# Design review: an antibody Fv against an SH3 domain of human peripheral-type benzodiazepine receptor-associated protein 1

Target SH3 domain: ARIQVFLARYSYNPFEGPNENPEAELPLTAGEYIYIYGNMDEDGFFEGELMDGRRGLVPSNFVERVSD

Starting Fv: VH: EVQLLESGGGLVQPGGSLRLSCAASGFTISFRAMSWVRQAPGKGLEWVSSIRARSGSTYYADSVKGRFTISRDNSKNTLYLQMNSLRAEDTAVYYCARLTPRSKPGTPSIRVWGQGTTVTVSS VL: QAVLTQPASLSASPGASASLTCTLRSGISVDGYYIYWYQQKPGSPPQYLLRYYSDSDKQQGSGVPSRFSGSKDASANAGILLISGLQSEDEADYYCMIKDGNGSVFGGGTKLTVL

Here is the predicted structure of the unmutated complex.
Amino acid sequence: ARIQVFLARYSYNPFEGPNENPEAELPLTAGEYIYIYGNMDEDGFFEGELMDGRRGLVPSNFVERVSD
Amino acid sequence: EVQLLESGGGLVQPGGSLRLSCAASGFTISFRAMSWVRQAPGKGLEWVSSIRARSGSTYYADSVKGRFTISRDNSKNTLYLQMNSLRAEDTAVYYCARLTPRSKPGTPSIRVWGQGTTVTVSS
Amino acid sequence: QAVLTQPASLSASPGASASLTCTLRSGISVDGYYIYWYQQKPGSPPQYLLRYYSDSDKQQGSGVPSRFSGSKDASANAGILLISGLQSEDEADYYCMIKDGNGSVFGGGTKLTVL
């Protein structure tokens, strides 16, 4: 699997609400681009990298693949 | 594909030490909470220790506190269990396990297991 | 008092259903916990089957047949693993698990025999 570019559809703050290990996940800002490495895992997460270089888990339902 | 491969088990005398290793492939180990779970011969599963994603906060079962240390080396994508002051009751197959992200309310599952490495503590 | 209690053994016929229970001790309620289930065949590591919190918050493990399902019996303070359409390959040990603080607690396991 290679590097892909996705777009955040929604803003996401993993520290809001009940999330026992929110530091594993990246906060997202709607409209920002995200580098995605490899494939979605069985839990619906990607490994990704924000434009500022932060890396972590990205919930697939908050992002969309950028078409051609 | 995701794999966990344990090594470092063996025969050791009571009071001795061993370090178990768990090589992870197919994912970045620091992004996941990880655990060690053991199974004594003919017995059930017993959680031993966990380490959180990122922060690396560690947790231990009462039976091993002060004797065992969980750690990871992110550059080698490897989880460790340092076992000191080993006792006969520590004899078991030791499994490396990856926990799922997000658990509600606050409980990650153990989803991915290694094949195990055997520790025998005997004179 | 064990936190999770499972019957040591259970037998059922091929094609029938088996209902495996995981009872929480008094003082804690099944309603507040995710109940995780694992299958272990002789000589192999455990494998994740599924988790159940509620009908709207549950998860089937990858490749786990739909004949495996989870539920809860609140009156018995128990999680339930239902295996329908039993096959000989379902003969295994089954463990339930919950998170207790920052650790995990397993039940003692049930040996399911398919006769």

The site was largely acidic, with Glu20, Glu25, Asp41, Glu42 and Asp43 in loops, Glu23 and Ala24 in a helix, and Phe45, Glu47 and Arg55 to Leu57 on strands. The starting Fv met it through all three VH CDRs. Antibody residues are marked VH or VL, and unmarked residues belong to the target. Numbering is sequential along each chain.

All structures and binding differences were computed, by a model that scored predicted interfaces, and none was measured. Each candidate was built on and compared with the parent sequence, the best design up to that point.

## 1. VH F31E, P101Y and R111N

With VH F31E, P101Y and R111N, predicted binding was far weaker. In the parent sequence, VH Phe31 in CDR-H1 lay against Glu47, Arg55, Gly56 and Leu57. In CDR-H3, VH Pro101 rested on Asp43, Phe45 and Leu57, and VH Arg111 formed salt bridges with Glu42 and Asp43.

The candidate could not be placed reliably, so its contacts were unknown. Adding an acid and removing a base probably suited this acidic site poorly, but no single change could be blamed.

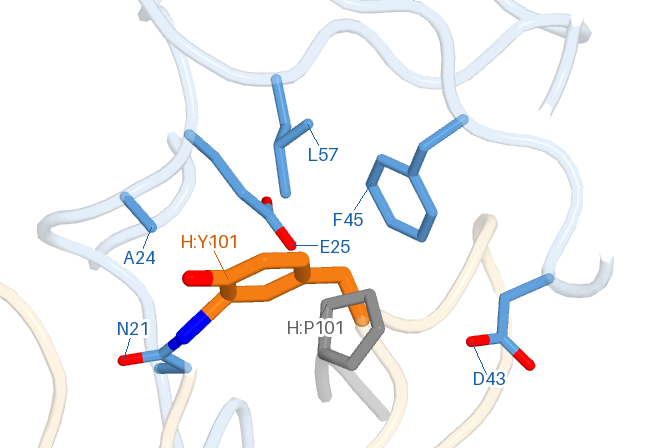
VH P101Y, with the old side chain in gray, the new one in orange, and target residues including Asp43, Phe45 and Leu57 in blue. Throughout, dashed lines are the polar contacts of just the one model drawn; only those that persist from model to model count as bonds in the text.

## 2. VH F31W

VH F31W alone ranked far lower. The phenylalanine had covered the strand surface around Gly56, where the lack of a side chain lets a ring approach the backbone. No dependable structure emerged with tryptophan. Aromatic character was evidently not enough, perhaps because the larger ring did not fit between Glu47, Arg55 and Leu57.

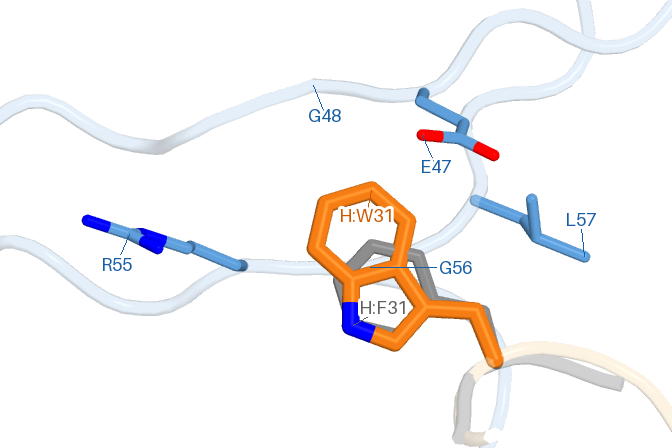
VH F31W with target Glu47, Gly48, Arg55, Gly56 and Leu57.

## 3. VH F31L, R52Q and A53N

Combining VH F31L, R52Q and A53N made the modelled interaction much weaker. In CDR-H2, VH Arg52 had formed a salt bridge with Glu23 and a hydrogen bond to the Glu20 backbone, while VH Ala53 sat against Ala24. The new binding geometry was uncertain. Losing the flat ring at VH 31, removing a positive charge or crowding Ala24 could each have contributed.

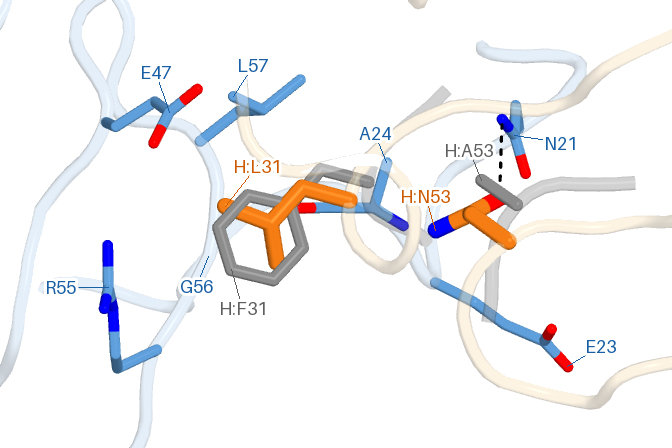
VH F31L and A53N with target residues including Asn21, Ala24, Glu47 and Leu57.

## 4. VH R102K

Predicted affinity was lower with VH R102K. The CDR-H3 arginine had hydrogen-bonded to Tyr12, paired with Glu25 and leaned on Phe45. Lysine gave these up for a salt bridge with Glu20. Elsewhere, VH Arg54 gained contact with Ala24, and VH Arg111 lost its packing against Glu42. Since the charge was conserved, arginine's reach and flat guanidinium group probably mattered.

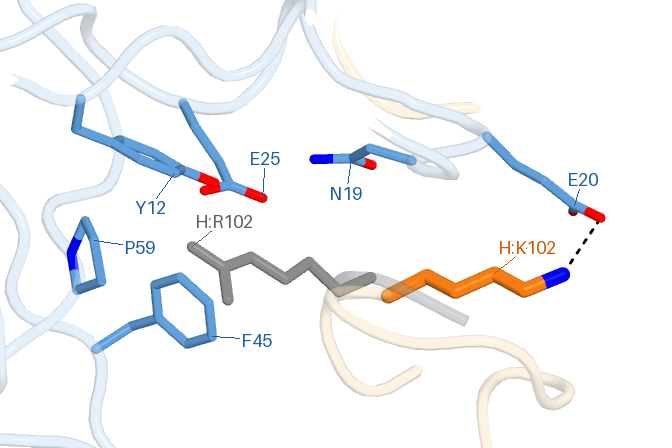
VH R102K with target residues including Tyr12, Glu20, Glu25 and Phe45.

## 5. VH P108Q

VH P108Q was inferior by the score. The CDR-H3 proline had only grazed Glu20, whereas glutamine settled against it. Other contacts appeared, including a salt bridge from VH Arg98 to Glu42, but VH Arg111 lost its hold on that same acid. These exchanges did not clearly explain the decline, which may have reflected a change in loop shape.

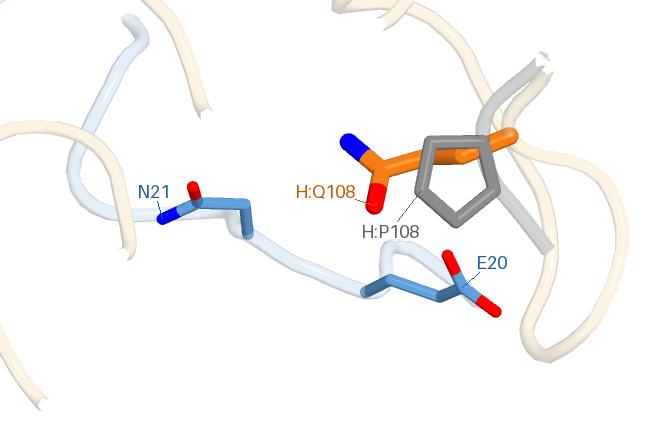
VH P108Q with target Glu20 and Asn21.

## 6. VH T28K, F31K and K104V

The candidate carrying VH T28K, F31K and K104V ranked far lower. VH Thr28 in CDR-H1 had hydrogen-bonded to Glu47 through both backbone and side chain, while VH Lys104 in CDR-H3 only brushed Pro18. The model gave no trustworthy arrangement for the new complex. Every candidate replacing VH Phe31 shared that result, suggesting that the ring mattered, although only candidate 2 isolated the position.

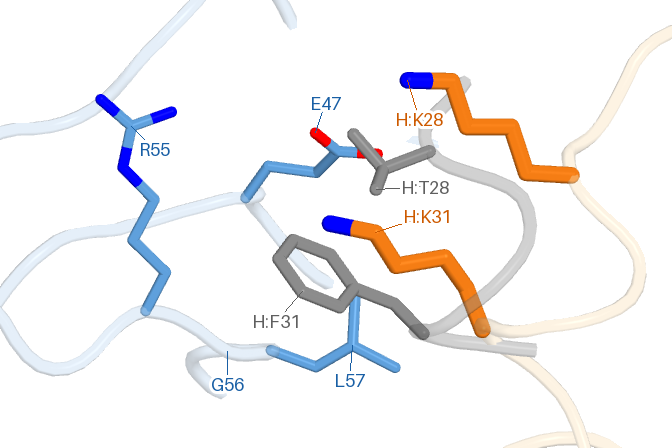
VH F31K and T28K with target Glu47, Arg55, Gly56 and Leu57.

## 7. VH R52K

VH R52K raised predicted affinity, and this candidate became the parent sequence. Arginine had engaged the Glu20 backbone, Asn21 and Glu23, whereas lysine only skimmed Glu20 and Asn21. VH Arg111 also stopped packing against Glu42.

These losses did not explain the gain. One possibility is that arginine's polar contacts failed to repay the cost of immobilizing it and stripping away its water.

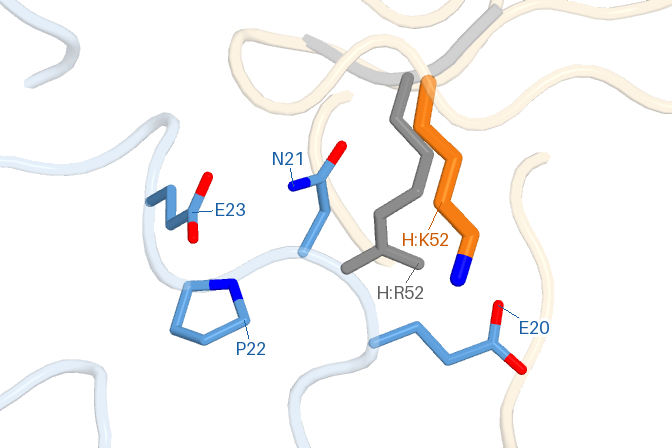
VH R52K with target Glu20, Asn21, Pro22 and Glu23.

## 8. VH R102I

The modelled interaction got weaker with VH R102I. Arginine's contacts with Tyr12, Glu25 and Phe45 gave way to isoleucine lying along Asn19, Glu20 and Asn21. Among other shifts, VH Arg98 gained a salt bridge with Glu42, while VL Lys99 lost its own with Glu20 and VH Ala53 lost its backbone hydrogen bond to Asn21. Like lysine, isoleucine seemed unable to fill arginine's place beside Phe45.

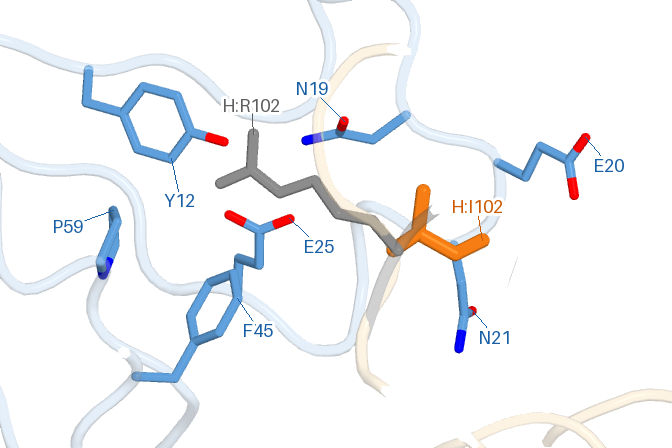
VH R102I with target residues including Tyr12, Asn19, Glu20, Asn21, Glu25 and Phe45.

## 9. VH P101S, K104Y and P105Q

Together, VH P101S, K104Y and P105Q strengthened predicted binding, and all three joined VH R52K in the parent sequence. VH Ser101 kept proline's contact with Phe45, gave up Leu57, and hydrogen-bonded to Asp41 and, through its backbone, Asp43. From previously unengaged positions, VH Tyr104 lay against Pro18 and VH Gln105 lightly touched Glu20.

Serine offers a hydroxyl and a backbone NH that proline lacks, a plausible match for the aspartates, but its contribution was not isolated.

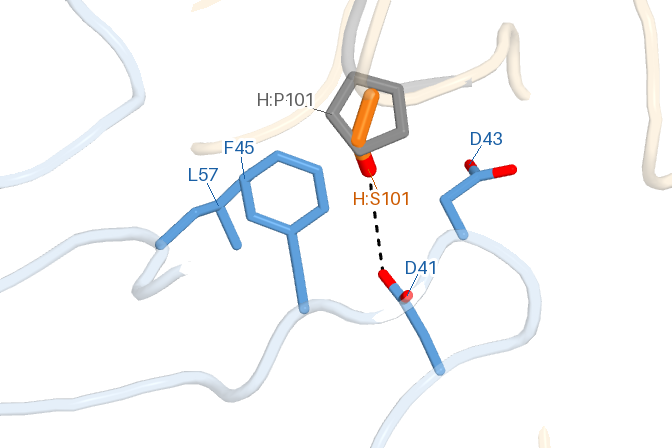
VH P101S with target Asp41, Asp43, Phe45 and Leu57.

## 10. VH R102I, G106F and S109P

Predicted affinity fell sharply with VH R102I, G106F and S109P. In the updated parent sequence, VH Arg102 retained only its packing against Phe45, the VH Gly106 backbone hydrogen-bonded to Glu20, and VH Ser109 had no lasting target contact. The candidate's placement was too uncertain to interpret. VH R102I had already been unfavorable alone, and the other changes may also have restricted the CDR-H3 backbone.

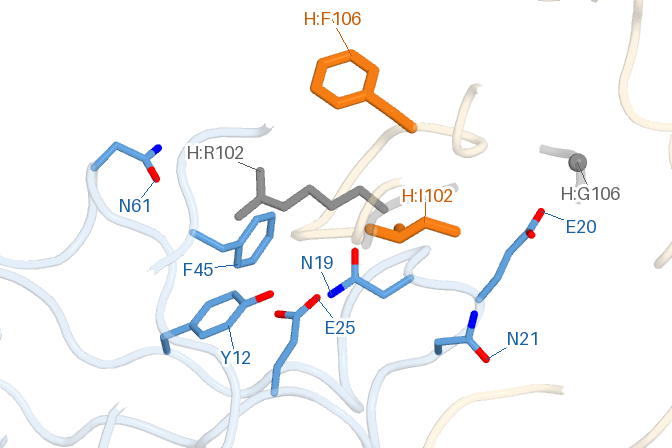
VH R102I and G106F with target residues including Tyr12, Glu20, Glu25 and Phe45.

## 11. VH I110R

VH I110R was far inferior by the score. The isoleucine had made no persistent contact with the target, and the arginine variant yielded no reliable complex, so contacts offered no explanation. The hydrophobic side chain may have supported CDR-H3 from within the antibody.

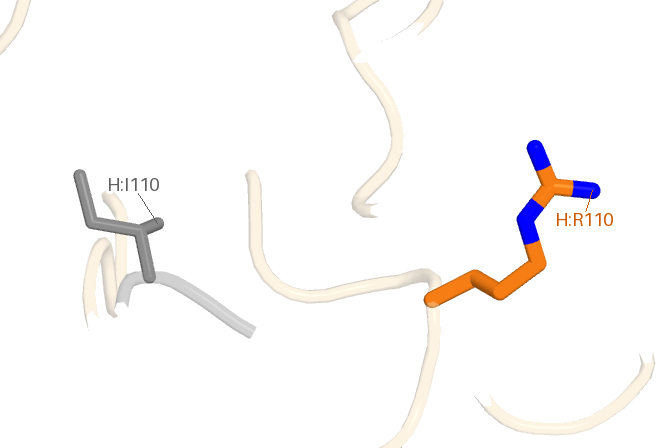
VH I110R, with the old binder laid onto the new pose and no target residue close enough to draw.

## 12. VH R102I, G106F and P108Y

VH R102I, G106F and P108Y made predicted binding much weaker. VH Ile102 met Asp43, whereas arginine had met Phe45. Both new rings leaned on Glu20, and the backbone hydrogen bond from VH 106 disappeared. Added hydrogen bonds, from VH Ser55 to Glu23 and VH Ser101 to Asn19, did not compensate. Losing VH Arg102 was again a plausible cause, though not separable here.

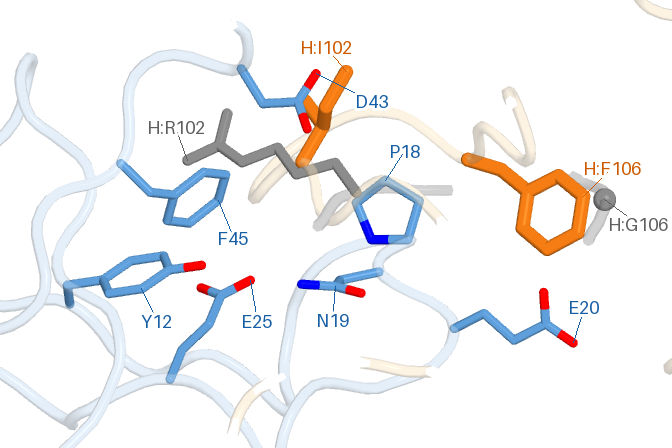
VH R102I and G106F with target residues including Glu20, Asp43 and Phe45.

## 13. VH R102I with VL D31G and D57L

Pairing VH R102I with VL D31G and D57L produced a candidate that ranked far lower. VH 102 traded its Phe45 contact for a backbone hydrogen bond to Asn19. Among other shifts, VH Ser103 moved against Phe45 and VH Lys52 paired with Glu20. Neither VL position engaged the target consistently, before or after. This pointed toward the lost arginine, although indirect effects from VL remained possible.

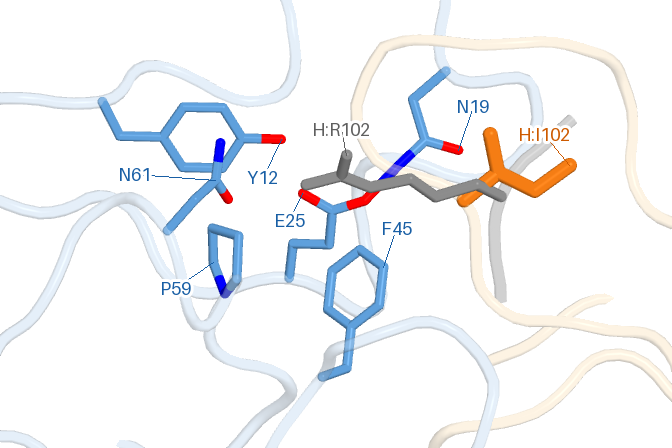
VH R102I with target residues including Tyr12, Asn19, Glu25 and Phe45.

## 14. VH A33L, G106F and P108Y

With VH A33L, G106F and P108Y, the modelled interaction got stronger, and all three entered the parent sequence. VH Ala33 had grazed Asn21, VH Pro108 had grazed Glu20, and the VH Gly106 backbone had hydrogen-bonded to Glu20. None of their replacements held a target contact, but VH Thr100 gained a hydrogen bond to Asp43.

The benefit may therefore have been indirect, through loop shape. Candidate 12 had carried the same two aromatics with VH R102I instead of VH A33L, so the outcome depended on the accompanying change.

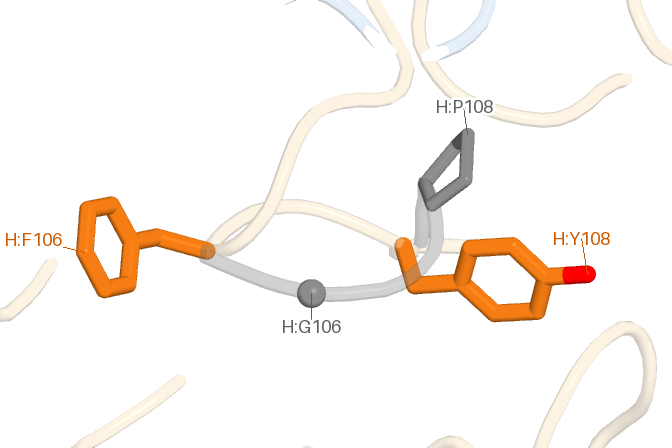
VH G106F and P108Y, with the old binder laid onto the new pose and no target residue close enough to draw.

## 15. VH F27N

VH F27N lowered predicted affinity. Both side chains made only glancing contact with Glu47. Nearby, VH Arg32 lost its packing against Leu57, while VH Lys52 gained contact with Asn21 and the VH Gln105 backbone hydrogen-bonded to Glu20. Phenylalanine at this position often supports CDR-H1 from beneath, so its removal may have unsettled that loop.

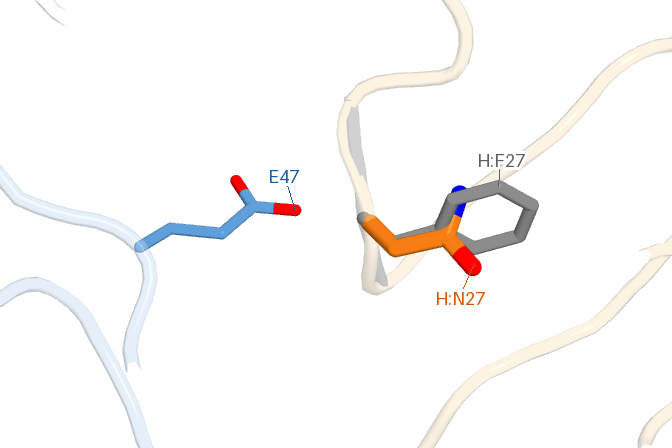
VH F27N with target Glu47.

## The final design

Candidate 14 was the best design and ranked far higher than the start, with moderate confidence in its predicted interface. It carried VH A33L, R52K, P101S, K104Y, P105Q, G106F and P108Y, with VL unchanged.

Final Fv: VH: EVQLLESGGGLVQPGGSLRLSCAASGFTISFRLMSWVRQAPGKGLEWVSSIKARSGSTYYADSVKGRFTISRDNSKNTLYLQMNSLRAEDTAVYYCARLTSRSYQFTYSIRVWGQGTTVTVSS VL: QAVLTQPASLSASPGASASLTCTLRSGISVDGYYIYWYQQKPGSPPQYLLRYYSDSDKQQGSGVPSRFSGSKDASANAGILLISGLQSEDEADYYCMIKDGNGSVFGGGTKLTVL

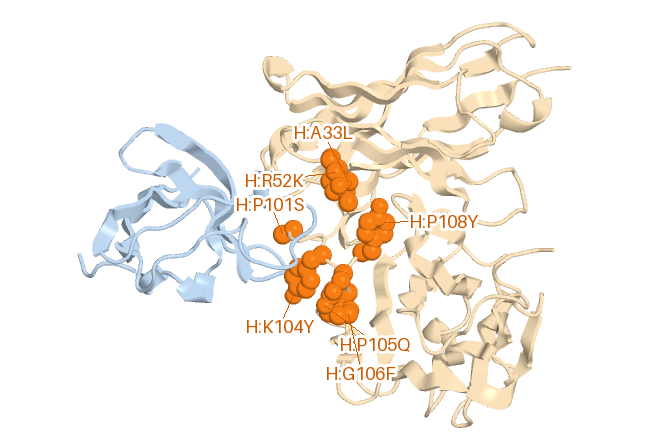
The whole final complex, with the target in pale blue, the binder in pale orange and side chains that differ from the start as orange spheres.

## What the target wants from a binder

The predictions favored phenylalanine at VH 31, over Gly56 and Leu57, and arginine at VH 102, against Phe45. Every candidate replacing either ranked lower, even with tryptophan or lysine, respectively.

Around these, the favored interface met the acids with bases and small hydrogen-bond donors. VH Arg32 paired with Asp41 and Glu47, VH Arg111 with Asp43, and VL Lys99 with Glu20. VH Thr28 hydrogen-bonded to Glu47, VH Thr100 to Asp43, and VH Ser101 to Asp41 and Asp43, while VH Ala53 and VH Arg54 covered the helix. None of these positions was tested alone.

The predictions also preferred lysine to arginine at VH 52, and favored serine at VH 101 and aromatics at VH 104, 106 and 108 only as parts of particular combinations. They argued against polar replacements for VH Phe27 and VH Ile110, although both had little or no target contact. Neither extra positive charge nor extra contacts reliably meant stronger predicted binding.